Substitutions in an antibody Fv against glycine cleavage system H protein

The target is the glycine cleavage system H protein from the Terrabacteria group.

Target sequence: MTFEFEYPDNLRYTESHEYVRLEGEIATIGISSFAIRELGDIVFFELPKVGDTIVAGEPIGTVESVKAVAELYAPVSGTVTAQHGDVVDDPALVMDDPYDDGWLFQVRVDNPDTALAGTLGAGEYRARVEGEG

Starting Fv, with heavy chain (HC) and light chain (LC) each numbered sequentially: VH: DVQLQESGPSLVKPSQTLSLTCSVTGDPDPLELWSWIRKFPGNRLEYMGFVGVKASPVYNPSLKSRISITRDTSKNQYYLDLNSVTTEDTATYYCANVQGEYWGQGTLVTVSA VL: DIVLTQSPATLSVTPGNSVSLSCRASQSVYDDLHWYQQKSHESPRLLIKYASQLMSGIPSRFSGSGSGTDFTLSINSVETEDFGMYFCQQDRSLHHTFGGGTKLEIK

This is the structural model for those sequences.
């Protein structure tokens, strides 16, 4: 199933379905609409804590849904500066709008110039998730 | 291969607690979710609930005040407790992974004075 | 709760003929609709995942179609081992539900 409007062009994506919005040195991170579609209703997020150092590509937490558990992987390297408390308290918020109100946590990246290395643009990401399984 | 087996009493008196164990062998995925389902006389299936890895269990609302599903990950065992049973709780009880790929053989539990 | 309504409740068929079983959801479950077979004294067996994905080891005479609220399980050229109960199940919502079942029996 293809949802052209579910992969905003201003974001970067990972193969494990995290997205990144980088504004200056602050990265806002969440999970894509594809991940939500695959997982169904979300019941629990385990997110990195404020102050934690994360390294791109390493596991940093989990998401549990009504039917599956998936690991979350760091899309960037840096120091966690915020968790989205409303979403942690009520994961259903991510189901309505994962990209704006459904963000999960924020990171101050180690190097803004290289932070997004290895991430995918929206077109490349769409091609990956629309591929045959 | 992953295999599931239910164990526990086959006869329980009204007002008692029905306690069942699901034992899982064969190297299950550690992120797998495990559920309890029951089949009533007349072939109706009811999803009772499932236990998360770190999340709180999810229960059928009609059973919420009486049901507890727990896990012991070190033993690969998953437990059902159903309190205050009545004859209407007579059913065949199954454990299964939430994805529905693996099922136990089922155990008939009769609730009778 | 998402209610799954299966029809017909009983379907009588002569082996060799084809049948279709219906499952209708009270609200959209997208493609999070799965089909199970249960024969007497056996555990449920997953046949179709995500409306149309045939599970490994299931004969190709079984197929599934539909999305949203209307779903169909089809069996082409029914064989004698196919008689039994068929259930649809959804796992889109927090509380998973089963349909009431369709009994497939010999005519």
């Amino acid at each position: 199933m293809t949802f052209e409007f579910e992969y905003p062009d201003n974001l970067r994506y990972t193969e494990s379905h995290e997205y990144v919005r980088l504004e200056g040195e602050i990265a806002t991170i969440g999970i894509s609409s594809f991940a939500i579609r695959e997982l169904g209703d979300i019941v629990f997020f385990e997110l990195p804590k404020v102050g934690d150092t994360i390294v791109a590509g390493e596991p940093i937490g989990t998401v549990e849904s009504v039917k599956a558990v998936a690991e979350l992987y760091a899309p960037v390297s840096g120091t966690v500066t915020a968790q989205h408390g409303d979403v942690v308290d009520d994961p259903a918020l991510v189901m309505d709008d994962p990209y704006d109100d459904g963000w999960l946590f924020q990171v101050r990246v180690d190097n803004p110039d290289t932070a997004l290395a290895g991430t995918l643009g929206a077109g490349e990401y769409r091609a990956r998730v629309e591929g045959e399984g | 291969d992953v295999q599931l087996q239910e164990s526990g009493p086959s006869l329980v008196k009204p007002s008692q607690t029905l306690s069942l164990t699901c034992s899982v062998t064969g190297d299950p995925d550690p992120l797998e979710l495990w559920s309890w389902i029951r089949k009533f006389p007349g072939n109706r299936l009811e999803y009772m609930g499932f236990v998360g890895v770190k999340a709180s269990p999810v229960y059928n609302p009609s059973l919420k005040s009486r049901i507890s599903i727990t896990r012991d990950t070190s033993k690969n065992q998953y437990y059902l407790d159903l309190n205050s049973v009545t004859t209407e709780d007579t059913a065949t009880y199954y454990c299964a992974n939430v994805q529905g790929e693996y099922w136990g053989q089922g155990t008939l539990v009769t609730v009778s004075a | 709760d998402i209610v799954l309504t299966q029809s017909p409740a009983t379907l009588s068929v002569t082996p060799g003929n084809s049948v279709s079983l219906s499952c209708r959801a009270s609200q959209s479950v997208y493609d999070d609709l799965h089909w199970y077979q249960q024969k007497s004294h056996e555990s449920p067996r997953l046949l179709i995942k995500y409306a149309s994905q045939l599970m490994s080891g299931i004969p190709s005479r079984f197929s599934g179609s539909g999305s949203g609220t209307d779903f169909t399980l089809s069996i082409n050229s029914v064989e004698t081992e196919d008689f039994g109960m068929y259930f649809c199940q959804q796992d889109r919502s927090l509380h998973h539900t089963f349909g009431g079942g369709t009994k497939l029996e010999i005519k």

All structures and binding outcomes described here are computed, not measured.

1. The first mutant, HC L33W with LC D32E/Y50I, comes out far behind the starting design in the prediction. In the starting design, HC L33 lies against target K67, A68 and V69, LC D32 forms a salt bridge with K67, and LC Y50 only grazes that lysine. The mutant cannot be placed reliably on the target, so its contacts are unknown. A bulky tryptophan and a longer acid may crowd the K67 loop. The starting design remains the template, the best design so far and the parent of the next mutant.

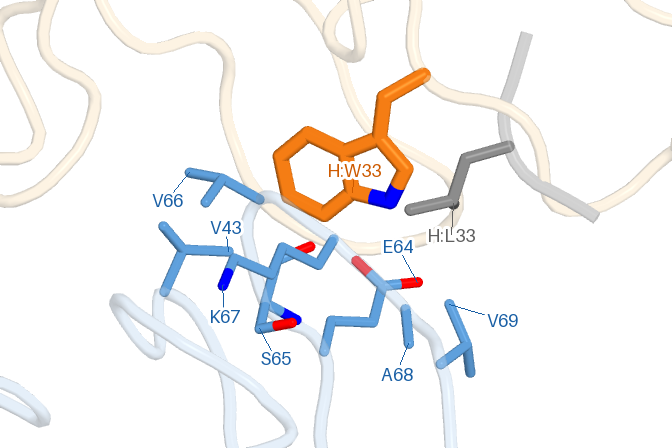
HC L33W beside target E64 to V69, with the old side chain in gray, the new one in orange and target residues in blue. Dashes in these pictures mark polar contacts in a single prediction; the description keeps to bonds found in a majority of the models.

2. With HC K54Y and LC L94Q, predicted binding is reduced. HC K54, in CDR-H2, rests on target F44 and E46 and forms a salt bridge with E46. Tyrosine keeps F44 and the backbone hydrogen bond to target E64, but trades E46 for T62 and V69. LC Q94 adds target V43 to the V66 contact that leucine makes. The lost charge pair plausibly outweighs these additions, and neither substitution is kept.

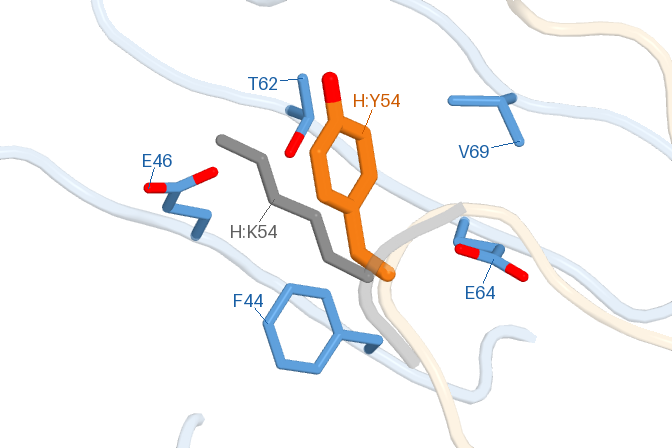
HC K54Y with target F44, E46, T62, E64 and V69.

3. HC L33Q with LC D91L has a positive predicted effect. The CDR-H1 glutamine gives up leucine's contact with target K67, still touches A68 and V69, and hydrogen-bonds to the backbone of S65 and A68. Its amide can satisfy main-chain polar groups, which leucine cannot. In CDR-L3, LC L91 loses the aspartate's salt bridge but stays against K67, and LC Y50 now also leans on that residue. The long aliphatic stem of a lysine may suit such nonpolar neighbours while LC D32 pairs with its charge. This mutant becomes the template.

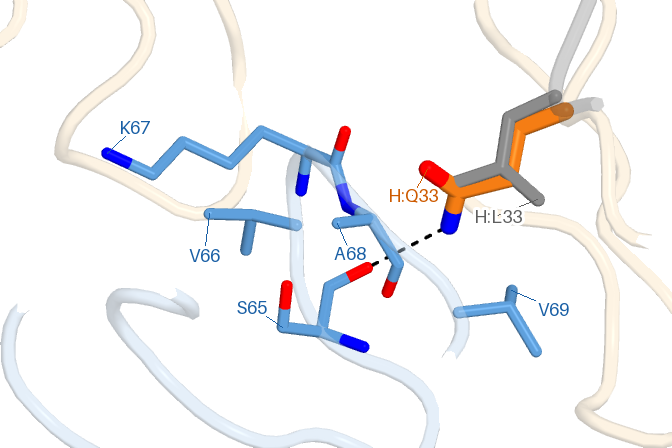
HC L33Q with target S65, V66, K67, A68 and V69.

4. The modelled interaction gets much weaker with HC G52Q and LC Y50V. HC G52 just brushes target E64, and glutamine makes only marginal contact with V43, E64 and S65. LC V50 hardly reaches target K67, which the tyrosine lies against. Nearby, HC Q33 loses its hydrogen bond to target S65, HC F50 leaves V66, and HC A55 stops resting on E64. These losses suggest that a side chain at HC 52 disturbs the seating of CDR-H2. The template is unchanged.

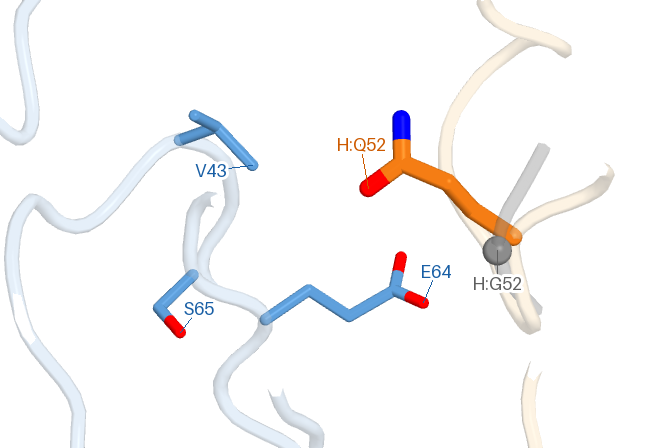
HC G52Q with target V43, E64 and S65.

5. At the same positions, HC G52H with LC Y50P comes out behind in the prediction. Histidine settles against target E64 and V69, but HC K54 no longer lies against target E46, nor HC A55 against E64. LC P50 has no stable contact with the target. Because this mutant and the previous one both replace the glycine and remove the tyrosine, crowding in CDR-H2 cannot be separated from lost support for K67. Both original residues stay.

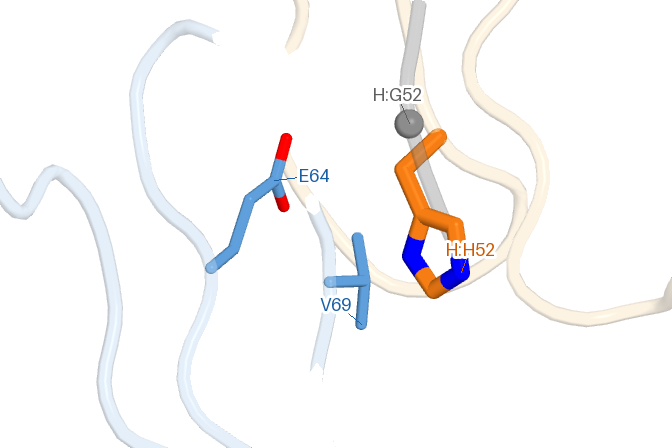
HC G52H with target E64 and V69.

6. Predicted binding is improved by HC S56E with LC L94K. Neither serine nor glutamate at HC 56 touches the target consistently. LC K94 keeps the leucine's contact with target V66 and extends to V43, presumably through its methylene chain. Glutamine reaches the same valines in mutant 2, which ranks lower with its accompanying HC K54Y, so the contacts explain the gain only in part. Both substitutions enter the template.

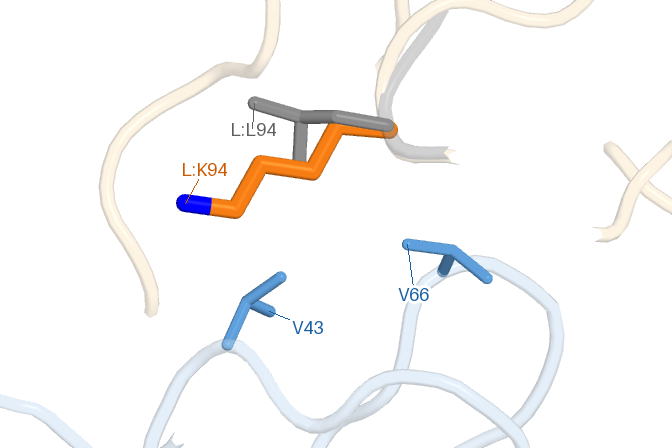
LC L94K with target V43 and V66.

7. For HC Q33T/K54S, the predicted effect is negative. Threonine barely reaches target V69 and makes none of the glutamine's hydrogen bonds to the S65 and A68 backbone. Serine retains target F44 and the backbone hydrogen bond to E64, but loses E46 entirely. Both replacements are polar yet short, which suggests that these positions need reach as well as polarity. The template stands.

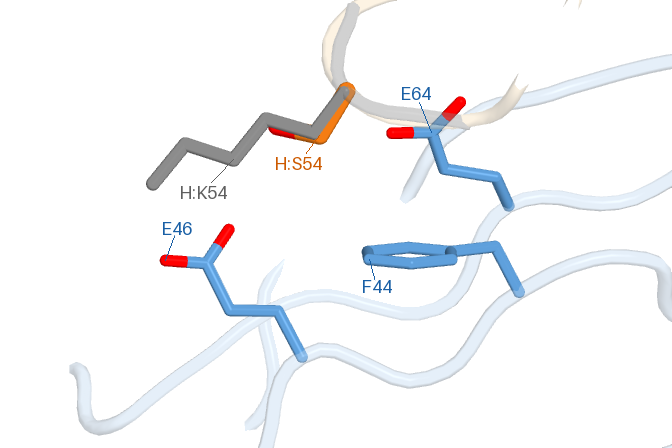
HC K54S with target F44, E46 and E64.

8. HC L31K with LC S28E/S93I comes out ahead in the prediction. HC K31 keeps target V69 and extends to E71, a compatible charge, although no salt bridge is modelled. LC 28 stays clear of the target with either residue. LC I93 rests on target D41, which serine only skims, and its neighbours engage too: LC R92 hydrogen-bonds to the backbone of target R37 and pairs main chain to main chain with D41, while LC K94 gains a backbone hydrogen bond to D41. Closer seating of CDR-L3 may underlie the gain, though no substitution is tested alone. All three pass into the template.

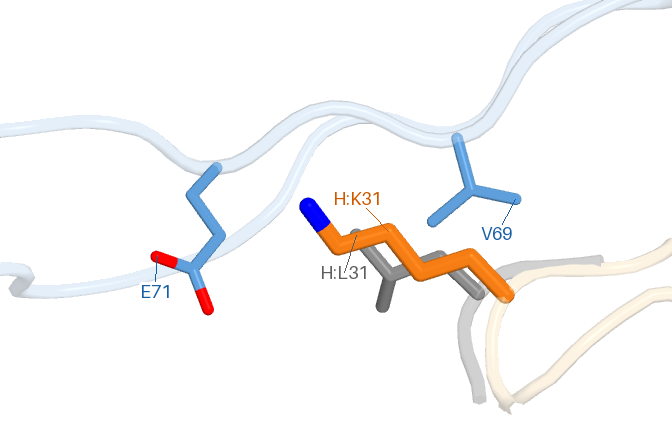
HC L31K with target V69 and E71.

9. With LC D32Y/L91T, predicted binding is sharply reduced. In the template both positions flank target K67, with LC D32 supplying the salt bridge and LC L91 a nonpolar surface. No dependable binding mode emerges for the mutant. The lysine probably suffers from losing its acidic partner and part of its cover together. Mutant 1, which also alters LC D32, is similarly unresolved, and the template is retained.

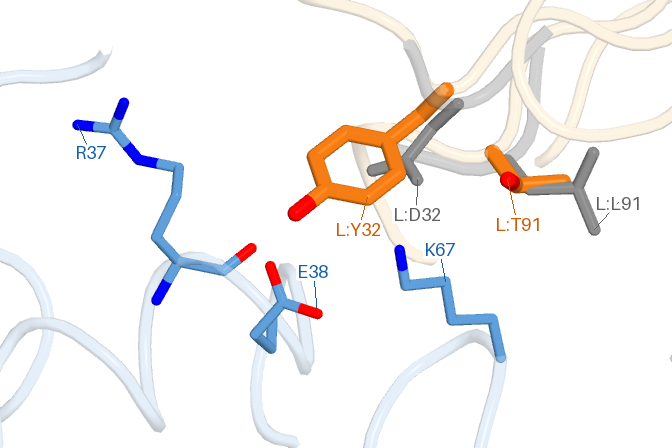
LC D32Y/L91T laid onto the template's pose, with target R37, E38 and K67.

10. HC Q33G/V53Y with LC Y30R weakens the modelled interaction. Glycine removes the contacts of HC Q33 with target S65, A68 and V69. HC Y53 merely repeats the valine's contact with V69 and its backbone hydrogen bond to E64. LC R30 gains a salt bridge with target E38, but puts a positive charge beside R37, where the tyrosine previously lay. HC K31 also parts from target V69 and E71, and HC A55 stops resting on E64. The new charge pair appears insufficient to offset these changes, and none of the substitutions is adopted.

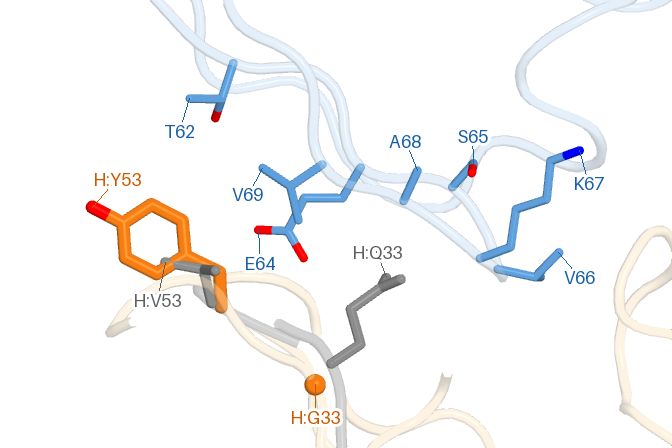
HC Q33G/V53Y with target T62 and E64 to V69.

11. The predicted effect of HC K54R with LC K94A is negative. Arginine preserves the F44 contact, the E46 salt bridge and the backbone hydrogen bond to target E64, losing only the close fit against E46. Alanine gives up target V43 and the hydrogen bond to D41, and scarcely meets V66. LC R92 also loses its main-chain pairing with D41, LC Y30 leaves target R37, and HC A55 no longer lies against E64. Loosening of CDR-L3 seems the likelier cause, but a cost from the arginine is not excluded. Both lysines stay.

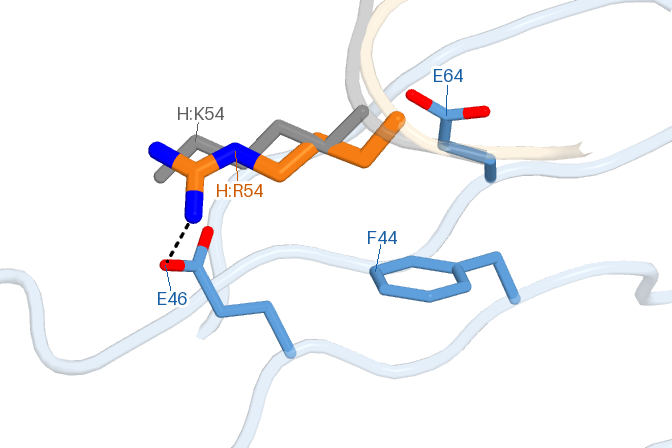
HC K54R with target F44, E46 and E64.

12. LC Y30D/L91K falls far behind the template in the prediction. LC D30 stays against target R37 and adds a salt bridge to it. LC K91 still touches target K67, but now sets one lysine against another. Elsewhere, HC K31 loses target E71 and LC R92 loses its hydrogen bond to the R37 backbone. Repulsion at K67 is a reasonable inference, although the contact changes look modest for so large a drop. The mutant is not carried forward.

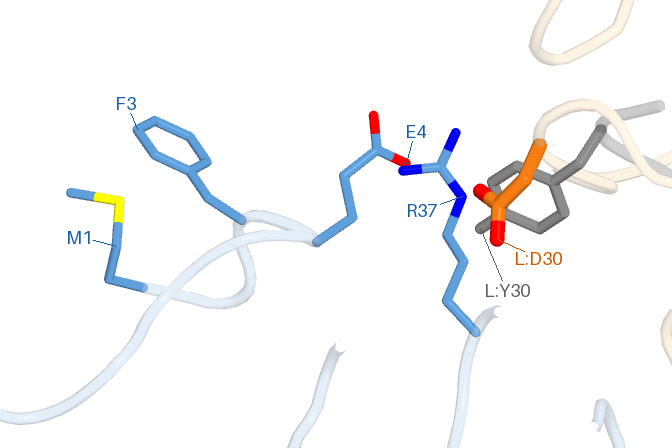
LC Y30D with target R37 and the N-terminal residues M1, F3 and E4.

13. Predicted binding is reduced for HC V98I with LC Y30D/R92Y. Isoleucine in CDR-H3 makes firmer contact with target K67 than valine does, whereas LC D30 this time finds no lasting partner. Tyrosine at LC 92 removes a positive charge near target R37 and K67, but also the G40 contact and the hydrogen bonds to R37 and D41, and it only brushes D41 and V66. LC I93 and K94 lose their hold on D41, and LC H96 no longer rests on V66. The arginine's place in this network seems to outweigh its unfavourable charge, and the template stays as it is.

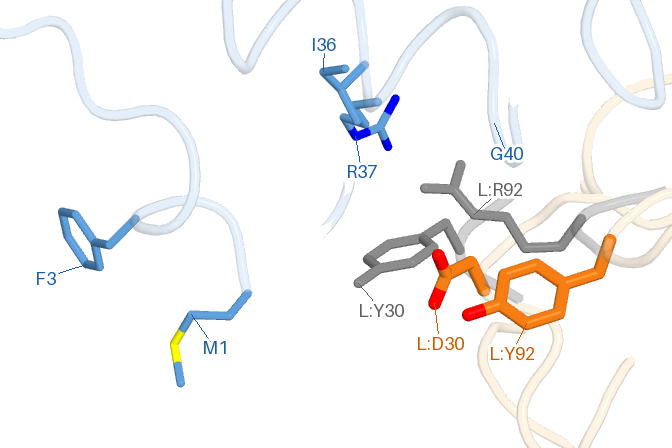
LC Y30D/R92Y with target M1, F3, I36, R37 and G40.

14. With HC A55L and LC H96L, the modelled interaction gets weaker. HC A55 fits against target F44 and E64 and makes a backbone hydrogen bond to E64. Leucine keeps none of these, suggesting that it is too large for the site. LC L96 still touches target V66 but cannot replace the histidine's hydrogen bond to its backbone, and HC K31 loses target E71. Neither substitution is retained.

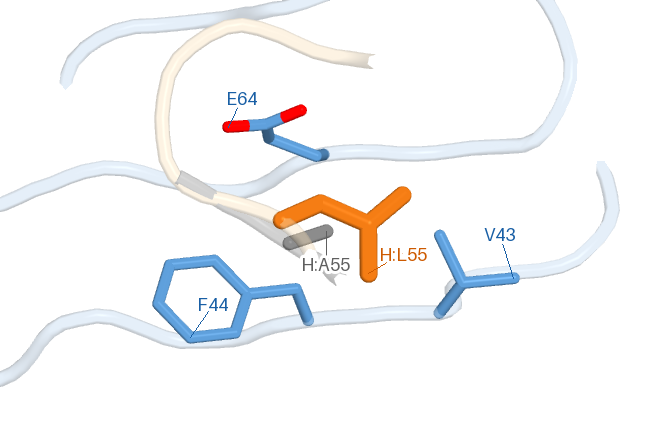
HC A55L with target V43, F44 and E64.

The best design overall is mutant 8, which carries HC L31K/L33Q/S56E and LC S28E/D91L/S93I/L94K. It comes out far ahead of the starting design in the prediction, and its interface is modelled with confidence.

Final sequence: VH: DVQLQESGPSLVKPSQTLSLTCSVTGDPDPKEQWSWIRKFPGNRLEYMGFVGVKAEPVYNPSLKSRISITRDTSKNQYYLDLNSVTTEDTATYYCANVQGEYWGQGTLVTVSA VL: DIVLTQSPATLSVTPGNSVSLSCRASQEVYDDLHWYQQKSHESPRLLIKYASQLMSGIPSRFSGSGSGTDFTLSINSVETEDFGMYFCQQLRIKHHTFGGGTKLEIK

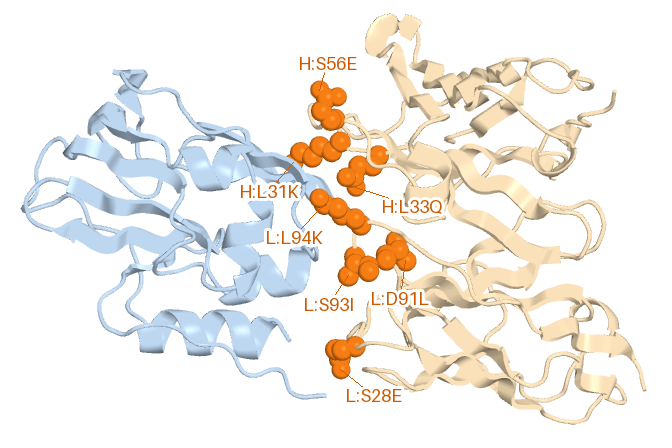
The whole final complex, with the target in pale blue, the binder in pale orange and the side chains that differ from the start as orange spheres.

The predictions favor a binder centred on target E64 to V69, although each preference is inferred from substitutions made in combination. Target K67 is best served by an acid at LC 32, leucine at LC 91 and tyrosine at LC 50. The backbone around it takes hydrogen bonds from polar side chains with enough reach: HC Q33, HC Q99 and LC H96. On one flank, the models favor lysine at HC 54 for target F44 and E46, small residues at HC 52 and 55 near E64, and a long side chain at HC 31 spanning V69 and E71. On the other, they favor LC Y30 against target R37, with LC R92, I93 and K94 holding D41 and the surface from R37 to V43. They disfavor bulk at HC 52 and 55, tryptophan or short residues at HC 33, replacement of LC D32, lysine at LC 91, and new salt bridges that come at the expense of existing packing and backbone hydrogen bonds.